Target, the protein GrpE: MAKKQKTKKEACDCETIKTELEASAMLAEERLNRIKYLQAEFENYKKGLDRQKEQFEASANKNLIKELLPIIDDMEAAADLSGSEEAKKGYELMLKKLLGTLARIGLKHIECEGKKFDPYYHEAMLSEESEKPEGTVLEELQKGYTLNSSVIRHSKVKVAKNKKHESKEGVEIHGRE

Starting design, a 63-residue minibinder: SGAKEKLAAALRGLQARLMRLKRRAEREVADPASSEFNKIERRQDIPIITEMYDDIQDFIDSL

The predicted pose of the binder on its target:
């Protein structure tokens, strides 16, 4: 007698609990998917902020460096004022230390001697006849620099020009016509 | 000694140029009309300029 009523009542309670468990599981899955979506959005937002931070840091010292470069140029020119090789070596060591401070904030010298002229990095001030290939950088006239991979001042350079052949014999032949 | 005096004088001239940059940065930091972004940048310039000034002074003192 109590077993029959218990069986019907237990079947009704089990079906209700199963339905509630399934609804709760669906809601949990939906919330998990929403969390994963928000995590992806947040990670994308963080990447965007990191890129903005990198761009800001790359440009932050630009104005200071532009003001300091003429001072550095004058310091390099003053190296010949030392009265002895020992004083000159001490001066060059001090200058290297100053440039090390600027290198920590992203300043780099553009190496150009012996390389091919590149208008992205170099400004050709004059050309000279040379046995080297045309467009080879012969001499650095003023040091150029990058700041965080961006050119802040082009190297001013002297470039190689091929020796001219005497073409007047060919021109004079044409001029006789 | 004469060469050391000429070098020290040239370096003091360069220090004077660094000091003018430092004072200009300090004035901008203190200027109510200057933007907060400019003030932040100028505050960062000051220790860099100061380190360079002091390195030059250390060399002058070693002469």
């Amino acid at each position: 007698m109590a077993k029959k009523q218990k069986t019907k009542k237990e079947a009704c309670d089990c079906e209700t609990i199963k339905t509630e468990l399934e609804a709760s599981a669906m809601l949990a899955e939906e919330r998990l998917n929403r969390i994963k979506y928000l995590q992806a959005e947040f990670e994308n937002y963080k990447k965007g902020l990191d890129r903005q931070k990198e761009q800001f840091e790359a440009s932050a010292n630009k104005n200071l460096i532009k003001e300091l470069l003429p001072i550095i140029d004058d310091m390099e020119a003053a190296a010949d004022l030392s009265g002895s090789e020992e004083a000159k070596k001490g001066y060059e060591l001090m200058l290297k230390k100053l440039l090390g401070t600027l290198a920590r904030i992203g300043l780099k010298h553009i190496e150009c001697e012996g390389k091919k002229f590149d208008p992205y990095y170099h400004e050709a001030m004059l050309s000279e006849e040379s046995e080297k290939p045309e467009g080879t950088v012969l001499e650095e006239l003023q040091k150029g620099y990058t700041l965080n991979s961006s050119v802040i001042r082009h190297s001013k350079v002297k470039v190689a020009k091929n020796k001219k052949h005497e073409s007047k014999e060919g021109v004079e032949i044409h001029g006789r016509e | 000694s004469g060469a050391k005096e000429k070098l020290a004088a040239a370096l003091r001239g360069l220090q004077a140029r660094l000091m003018r940059l430092k004072r200009r940065a300090e004035r901008e930091v203190a200027d109510p009309a200057s933007s907060e972004f400019n003030k932040i940048e100028r505050r960062q310039d000051i220790p860099i300029i100061t380190e360079m000034y002091d390195d030059i002074q250390d060399f002058i003192d070693s002469l």

The site on GrpE is mostly helical. Its nonpolar side chains include Leu64, Leu68, Ile71, Met75, Tyr91, Met94 and Leu98, and its charged ones Glu67, Asp74, Lys97 and Arg104. The binder lays two helices against this surface. All structures and outcomes here come from computational prediction, not measurement. Each variant is made from, and compared with, the best design so far, called the working design.

## Variant 1: E51L and F59R

Together, E51L and F59R are predicted to bind far worse. In the binder's second helix, Glu51 hydrogen-bonds to the target's Thr101 and forms a salt bridge with Arg104, while Phe59 rests on Gly90, Tyr91 and Met94. The edits remove a charge from a polar contact and add one to a nonpolar contact. No reliable pose emerges, so neither can be singled out.

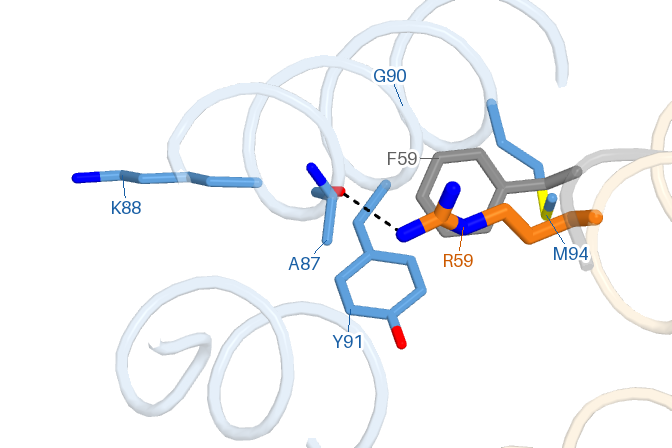
F59R near Ala87, Gly90, Tyr91 and Met94, with the old side chain gray, the new one orange and target residues blue. Each close-up shows one of several predicted models, with close polar atoms joined by dashes; some don't hold up in repeat predictions, and the text doesn't count them.

## Variant 2: L21I

L21I gives a stronger predicted binder and is kept. Leu21, in the first helix, lies against the target's Glu67; isoleucine lightly touches Leu64, Glu67, Leu68 and Ile71. Branching nearer the backbone may suit this spot, though such faint contacts explain little.

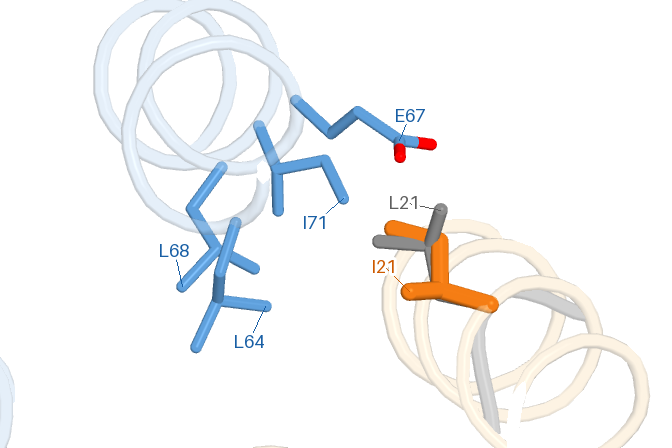
L21I beside the target's Leu64, Glu67, Leu68 and Ile71.

## Variant 3: N38D

N38D counts as neutral for predicted binding and is not adopted. Neither asparagine nor aspartate at this second-helix position keeps contact with GrpE, so the added charge has no evident partner.

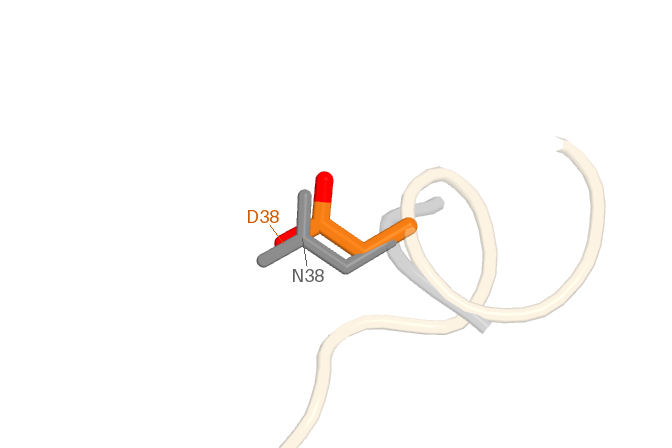
N38D, with no target residue close enough to draw.

## Variant 4: A10V

The A10V variant is expected to bind more tightly and becomes the working design. Ala10, in the first helix, grazes the target's loop residue Leu81, and valine also reaches Ala78. The contacts stay light, but a larger nonpolar group plausibly covers this edge better.

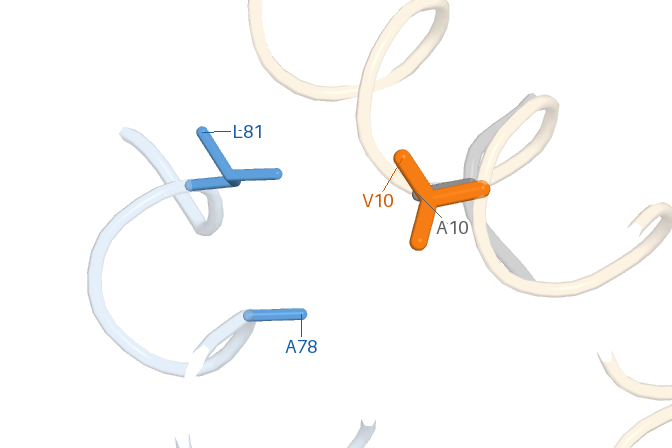
A10V beside the target's Ala78 and Leu81.

## Variant 5: I48K and M52F

With I48K and M52F, predicted binding worsens greatly, and both are discarded. On the second helix, Ile48 sits against the target's Leu64 and Ile105, and Met52 against Leu68 and Leu98. The variant cannot be placed with confidence. A charge among these nonpolar residues, or a rigid ring replacing flexible methionine, could be responsible.

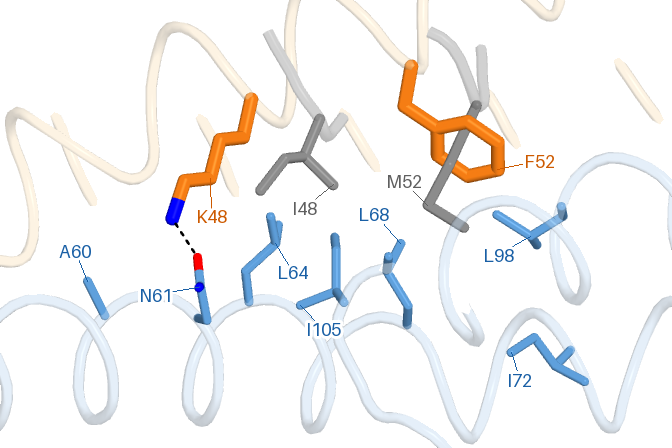
I48K and M52F near the target's Leu64, Leu68, Leu98 and Ile105.

## Variant 6: I49V and D55I

I49V with D55I makes a stronger modelled binder, and both carry forward. In the second helix, shortening Ile49 loosens its contact with the target's Leu64. Asp55 pairs with Lys97 and touches Leu98; isoleucine gives up the salt bridge and packs against both. Lysine's hydrocarbon stem can serve as nonpolar surface, which may explain the gain, although neither edit is tested alone.

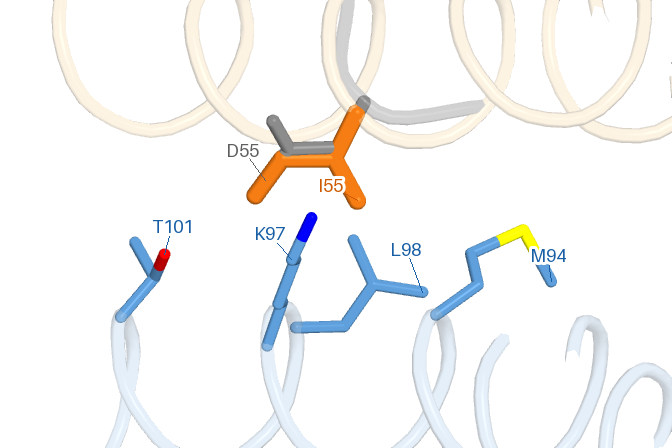
D55I among the target's Met94, Lys97, Leu98 and Thr101.

## Variant 7: R24Y

R24Y is a loss for predicted binding and is dropped. Arg24, in the first helix, forms a salt bridge with the target's Glu67, whereas tyrosine finds no lasting contact. The cost could come from the missing charge pair, the bulky ring, or both.

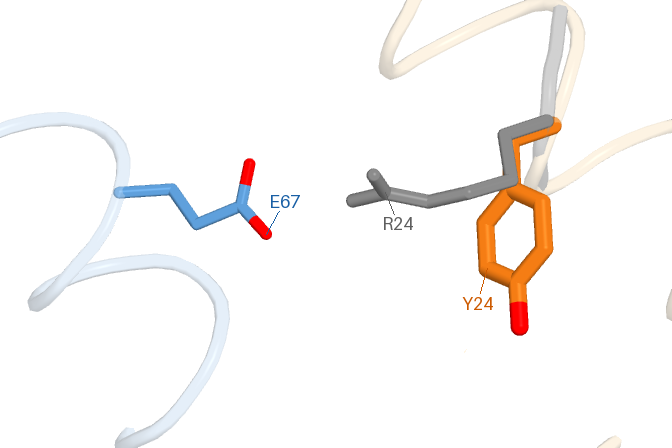
R24Y near the target's Glu67.

## Variant 8: K6R

The K6R variant is predicted to bind about as tightly, and the working design stands. Lys6, early in the first helix, only brushes the target's Leu81. Arginine keeps the charge and loses that touch, which apparently matters little.

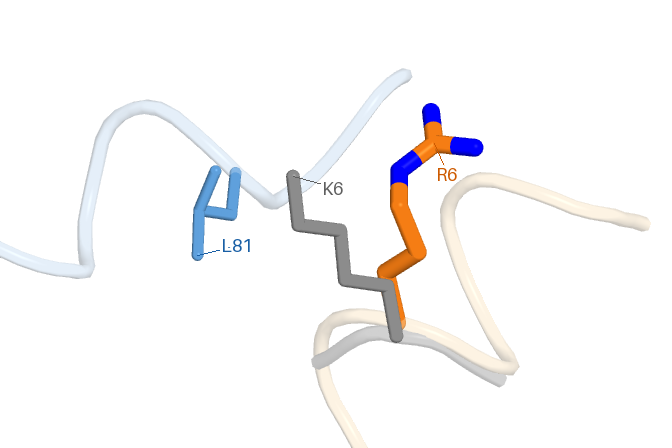
K6R near the target's Leu81.

## Variant 9: L14P and Q44N

With L14P and Q44N, computed binding improves, and both are kept. Leu14, in the first helix, meets the target's Ile71 and Met75; proline retains only Met75. In the second helix, Asn44 loses glutamine's faint contact with Ala60 and Asn61. Meanwhile, the binder's Leu11 gains contact with Met94, and its Met52 with Leu102.

Proline usually strains a helix, and the local losses do not explain the gain. The binder may settle differently, but neither edit can claim the credit alone.

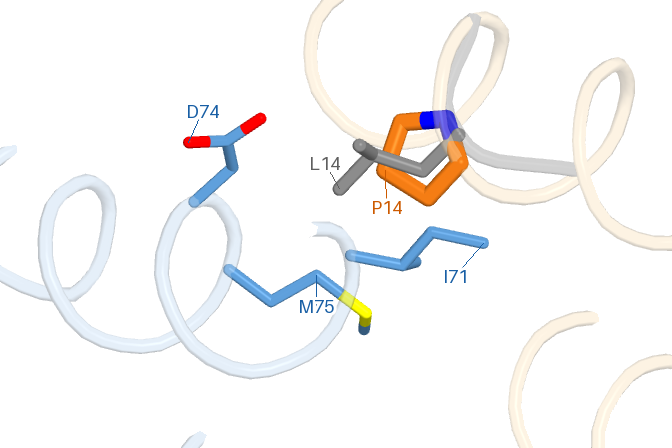
L14P beside the target's Ile71, Asp74 and Met75.

## Variant 10: L7Y and E51D

L7Y with E51D gives an equally effective binder in prediction and is not adopted. In the first helix, Leu7 contacts the target's Ser82 and Tyr91, while tyrosine spans Leu81, Ala87 and Tyr91. The shorter Asp51 loses hold of Thr101 and Arg104. The binder's Leu11, Glu41 and Leu63 newly meet Met75, Ala60 and Ala87, respectively, so added packing may offset the lost polar contacts.

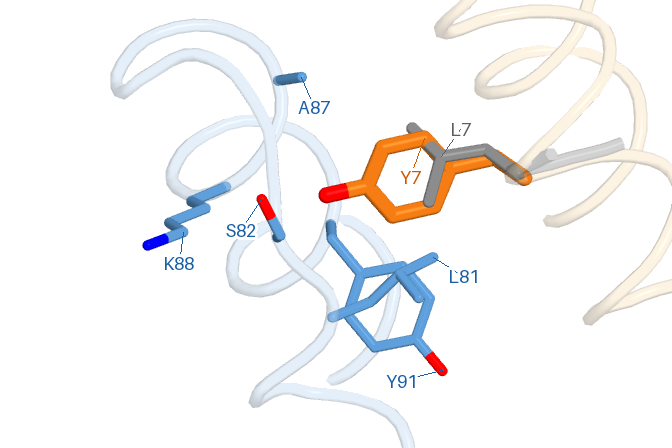
L7Y among the target's Leu81, Ser82, Ala87 and Tyr91.

## Variant 11: R24S and E41I

The pairing of R24S and E41I is neutral for modelled binding and is set aside. Ser24 loses the salt bridge to the target's Glu67. In the second helix, Glu41 skims Phe56 and Ala60, whereas isoleucine packs against Phe56, and the binder's Val49 closes on Leu64. Either this packing compensates, or the bridge matters less than R24Y suggests.

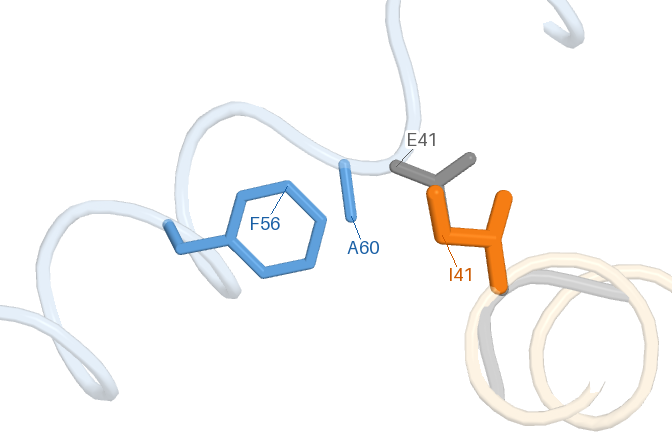
E41I beside the target's Phe56 and Ala60.

## Variant 12: L11M

The L11M variant is expected to bind about as tightly, so Leu11 stays. This first-helix leucine rests on the target's Tyr91 and Met94. Methionine, also nonpolar, keeps these and reaches Met75, without evident benefit.

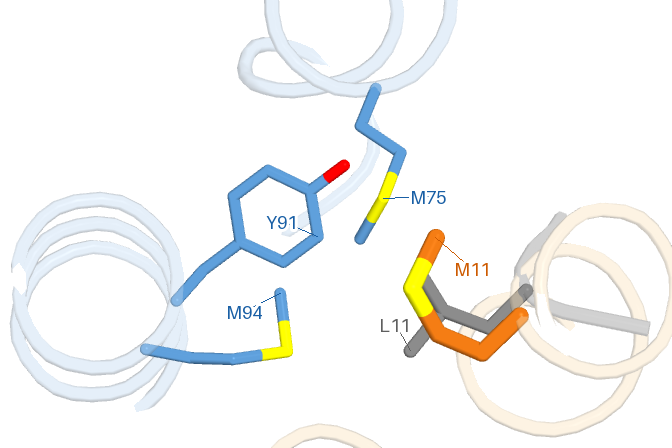
L11M among the target's Met75, Tyr91 and Met94.

## Variant 13: L11Y and E51L

With L11Y and E51L, predicted binding worsens, and neither is kept. Tyr11 meets the same target residues as methionine does, but the binder's Leu7 loses Ser82. Leu51 still touches Thr101, yet can neither hydrogen-bond to it nor pair with Arg104. Both variants containing E51L fare worse, which casts suspicion on it, though the bulk of Tyr11 may also contribute.

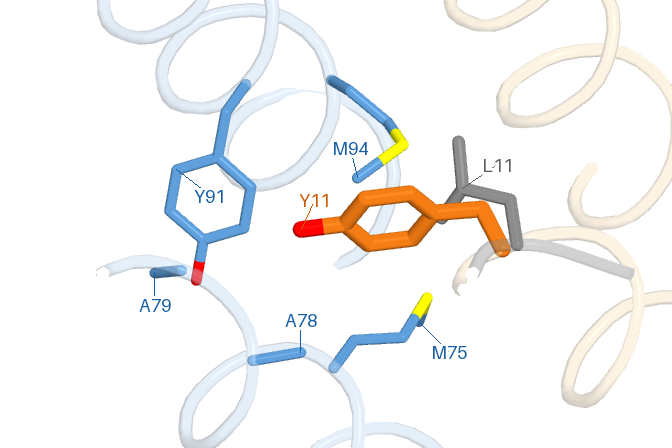
L11Y among the target's Met75, Ala78, Tyr91 and Met94.

## Variant 14: R17M and I56L

R17M with I56L is a weaker predicted binder and is discarded. In the first helix, Met17 keeps arginine's contact with the target's Ile71 but loses its salt bridge to Asp74. In the second, Leu56 keeps isoleucine's contacts with Met75 and Met94 but loses Leu98. Either loss could outweigh the new packing of the binder's Leu11 on Met75 and Pro14 on Ile71.

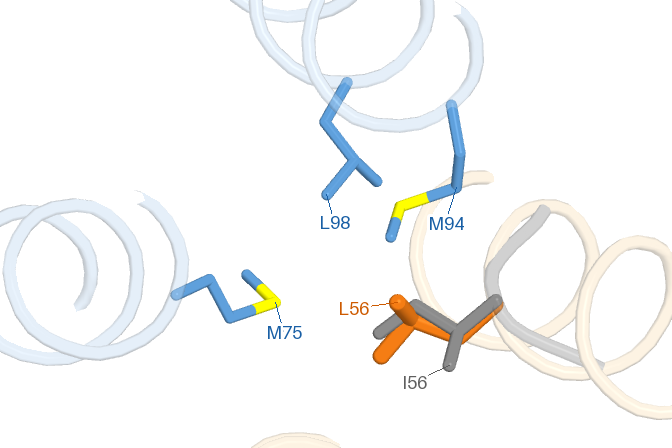
I56L beside the target's Met75, Met94 and Leu98.

## Variant 15: I21T

I21T is neutral for computed binding, and isoleucine stays. Ile21 now packs against the target's Glu67. Threonine does likewise and adds a hydrogen bond to it, while the binder's Met52 gains Thr101. Both side chains branch next to the backbone, suggesting that shape matters more here than polarity.

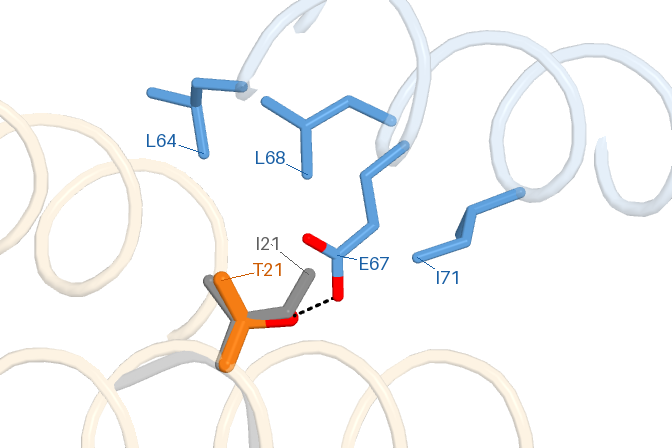
I21T beside the target's Leu64, Glu67, Leu68 and Ile71.

## Variant 16: P14K

The P14K variant is predicted to bind about as tightly and is not adopted. Proline contacts the target's Met75; lysine also lies along Ile71 and forms a salt bridge with Asp74. The binder's Met52, however, loses Leu102, perhaps cancelling the benefit. Proline itself appears unnecessary.

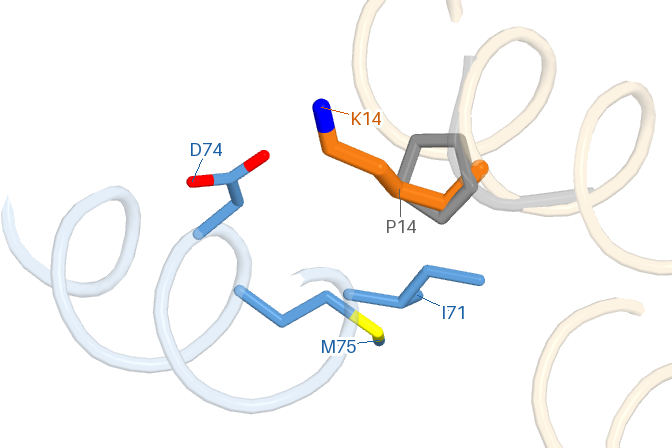
P14K beside the target's Ile71, Asp74 and Met75.

## Variant 17: E51D and F59R

With E51D and F59R, predicted binding holds, and the working design stands. This time Asp51 preserves glutamate's contacts with the target's Thr101 and Arg104. Arg59 loses Tyr91, but packs on Gly90 and Met94 and hydrogen-bonds to the backbone of Ala87. The binder's Met52 gains Thr101, and its Leu7 loses Ser82. Arginine is thus tolerated here, which points toward E51L in variant 1, although the surrounding sequence has since changed.

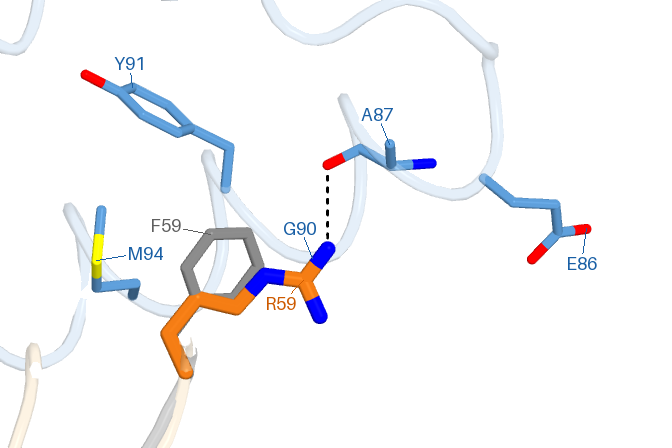
F59R beside the target's Ala87, Gly90, Tyr91 and Met94.

## What GrpE asks of a binder

The best design overall is variant 9, carrying A10V, L14P, L21I, Q44N, I49V and D55I. It has a confidently modelled interface and is predicted to bind far better than the start.

Final design: SGAKEKLAAVLRGPQARLMRIKRRAEREVADPASSEFNKIERRNDIPIVTEMYDIIQDFIDSL

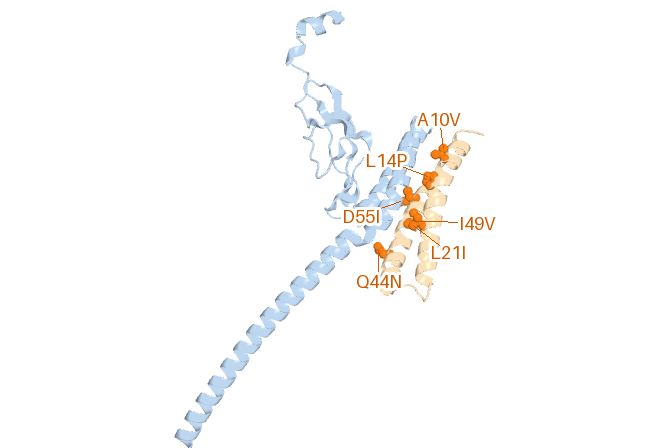
The final complex, with GrpE pale blue, the binder pale orange and side chains that differ from the start as orange spheres.

The predictions favor a broad nonpolar face. On the binder's first helix, Leu7, Leu11 and Leu18 cover the target's Tyr91, Met94 and Ile71. Valine is preferred to alanine at position 10, and isoleucine or threonine suits position 21. Position 14, over Met75, accepts proline or lysine. On the second helix, Ile48, Met52, Ile55, Ile56 and Phe59 cover the surface from Leu64 and Ile105 to Met75 and Tyr91. Medium-sized nonpolar side chains suit the middle of this face, while position 59 can also take arginine.

Around it, the predictions favor keeping complementary charges: the binder's Arg17 for Asp74, Arg24 for Glu67, and an acid at position 51 for Thr101 and Arg104. Salt bridges can sometimes be traded for packing, and extra contacts do not guarantee a gain.

The edits to avoid are R24Y and the pairs I48K with M52F, R17M with I56L, and E51L with either L11Y or F59R, with the blame inside each pair unresolved.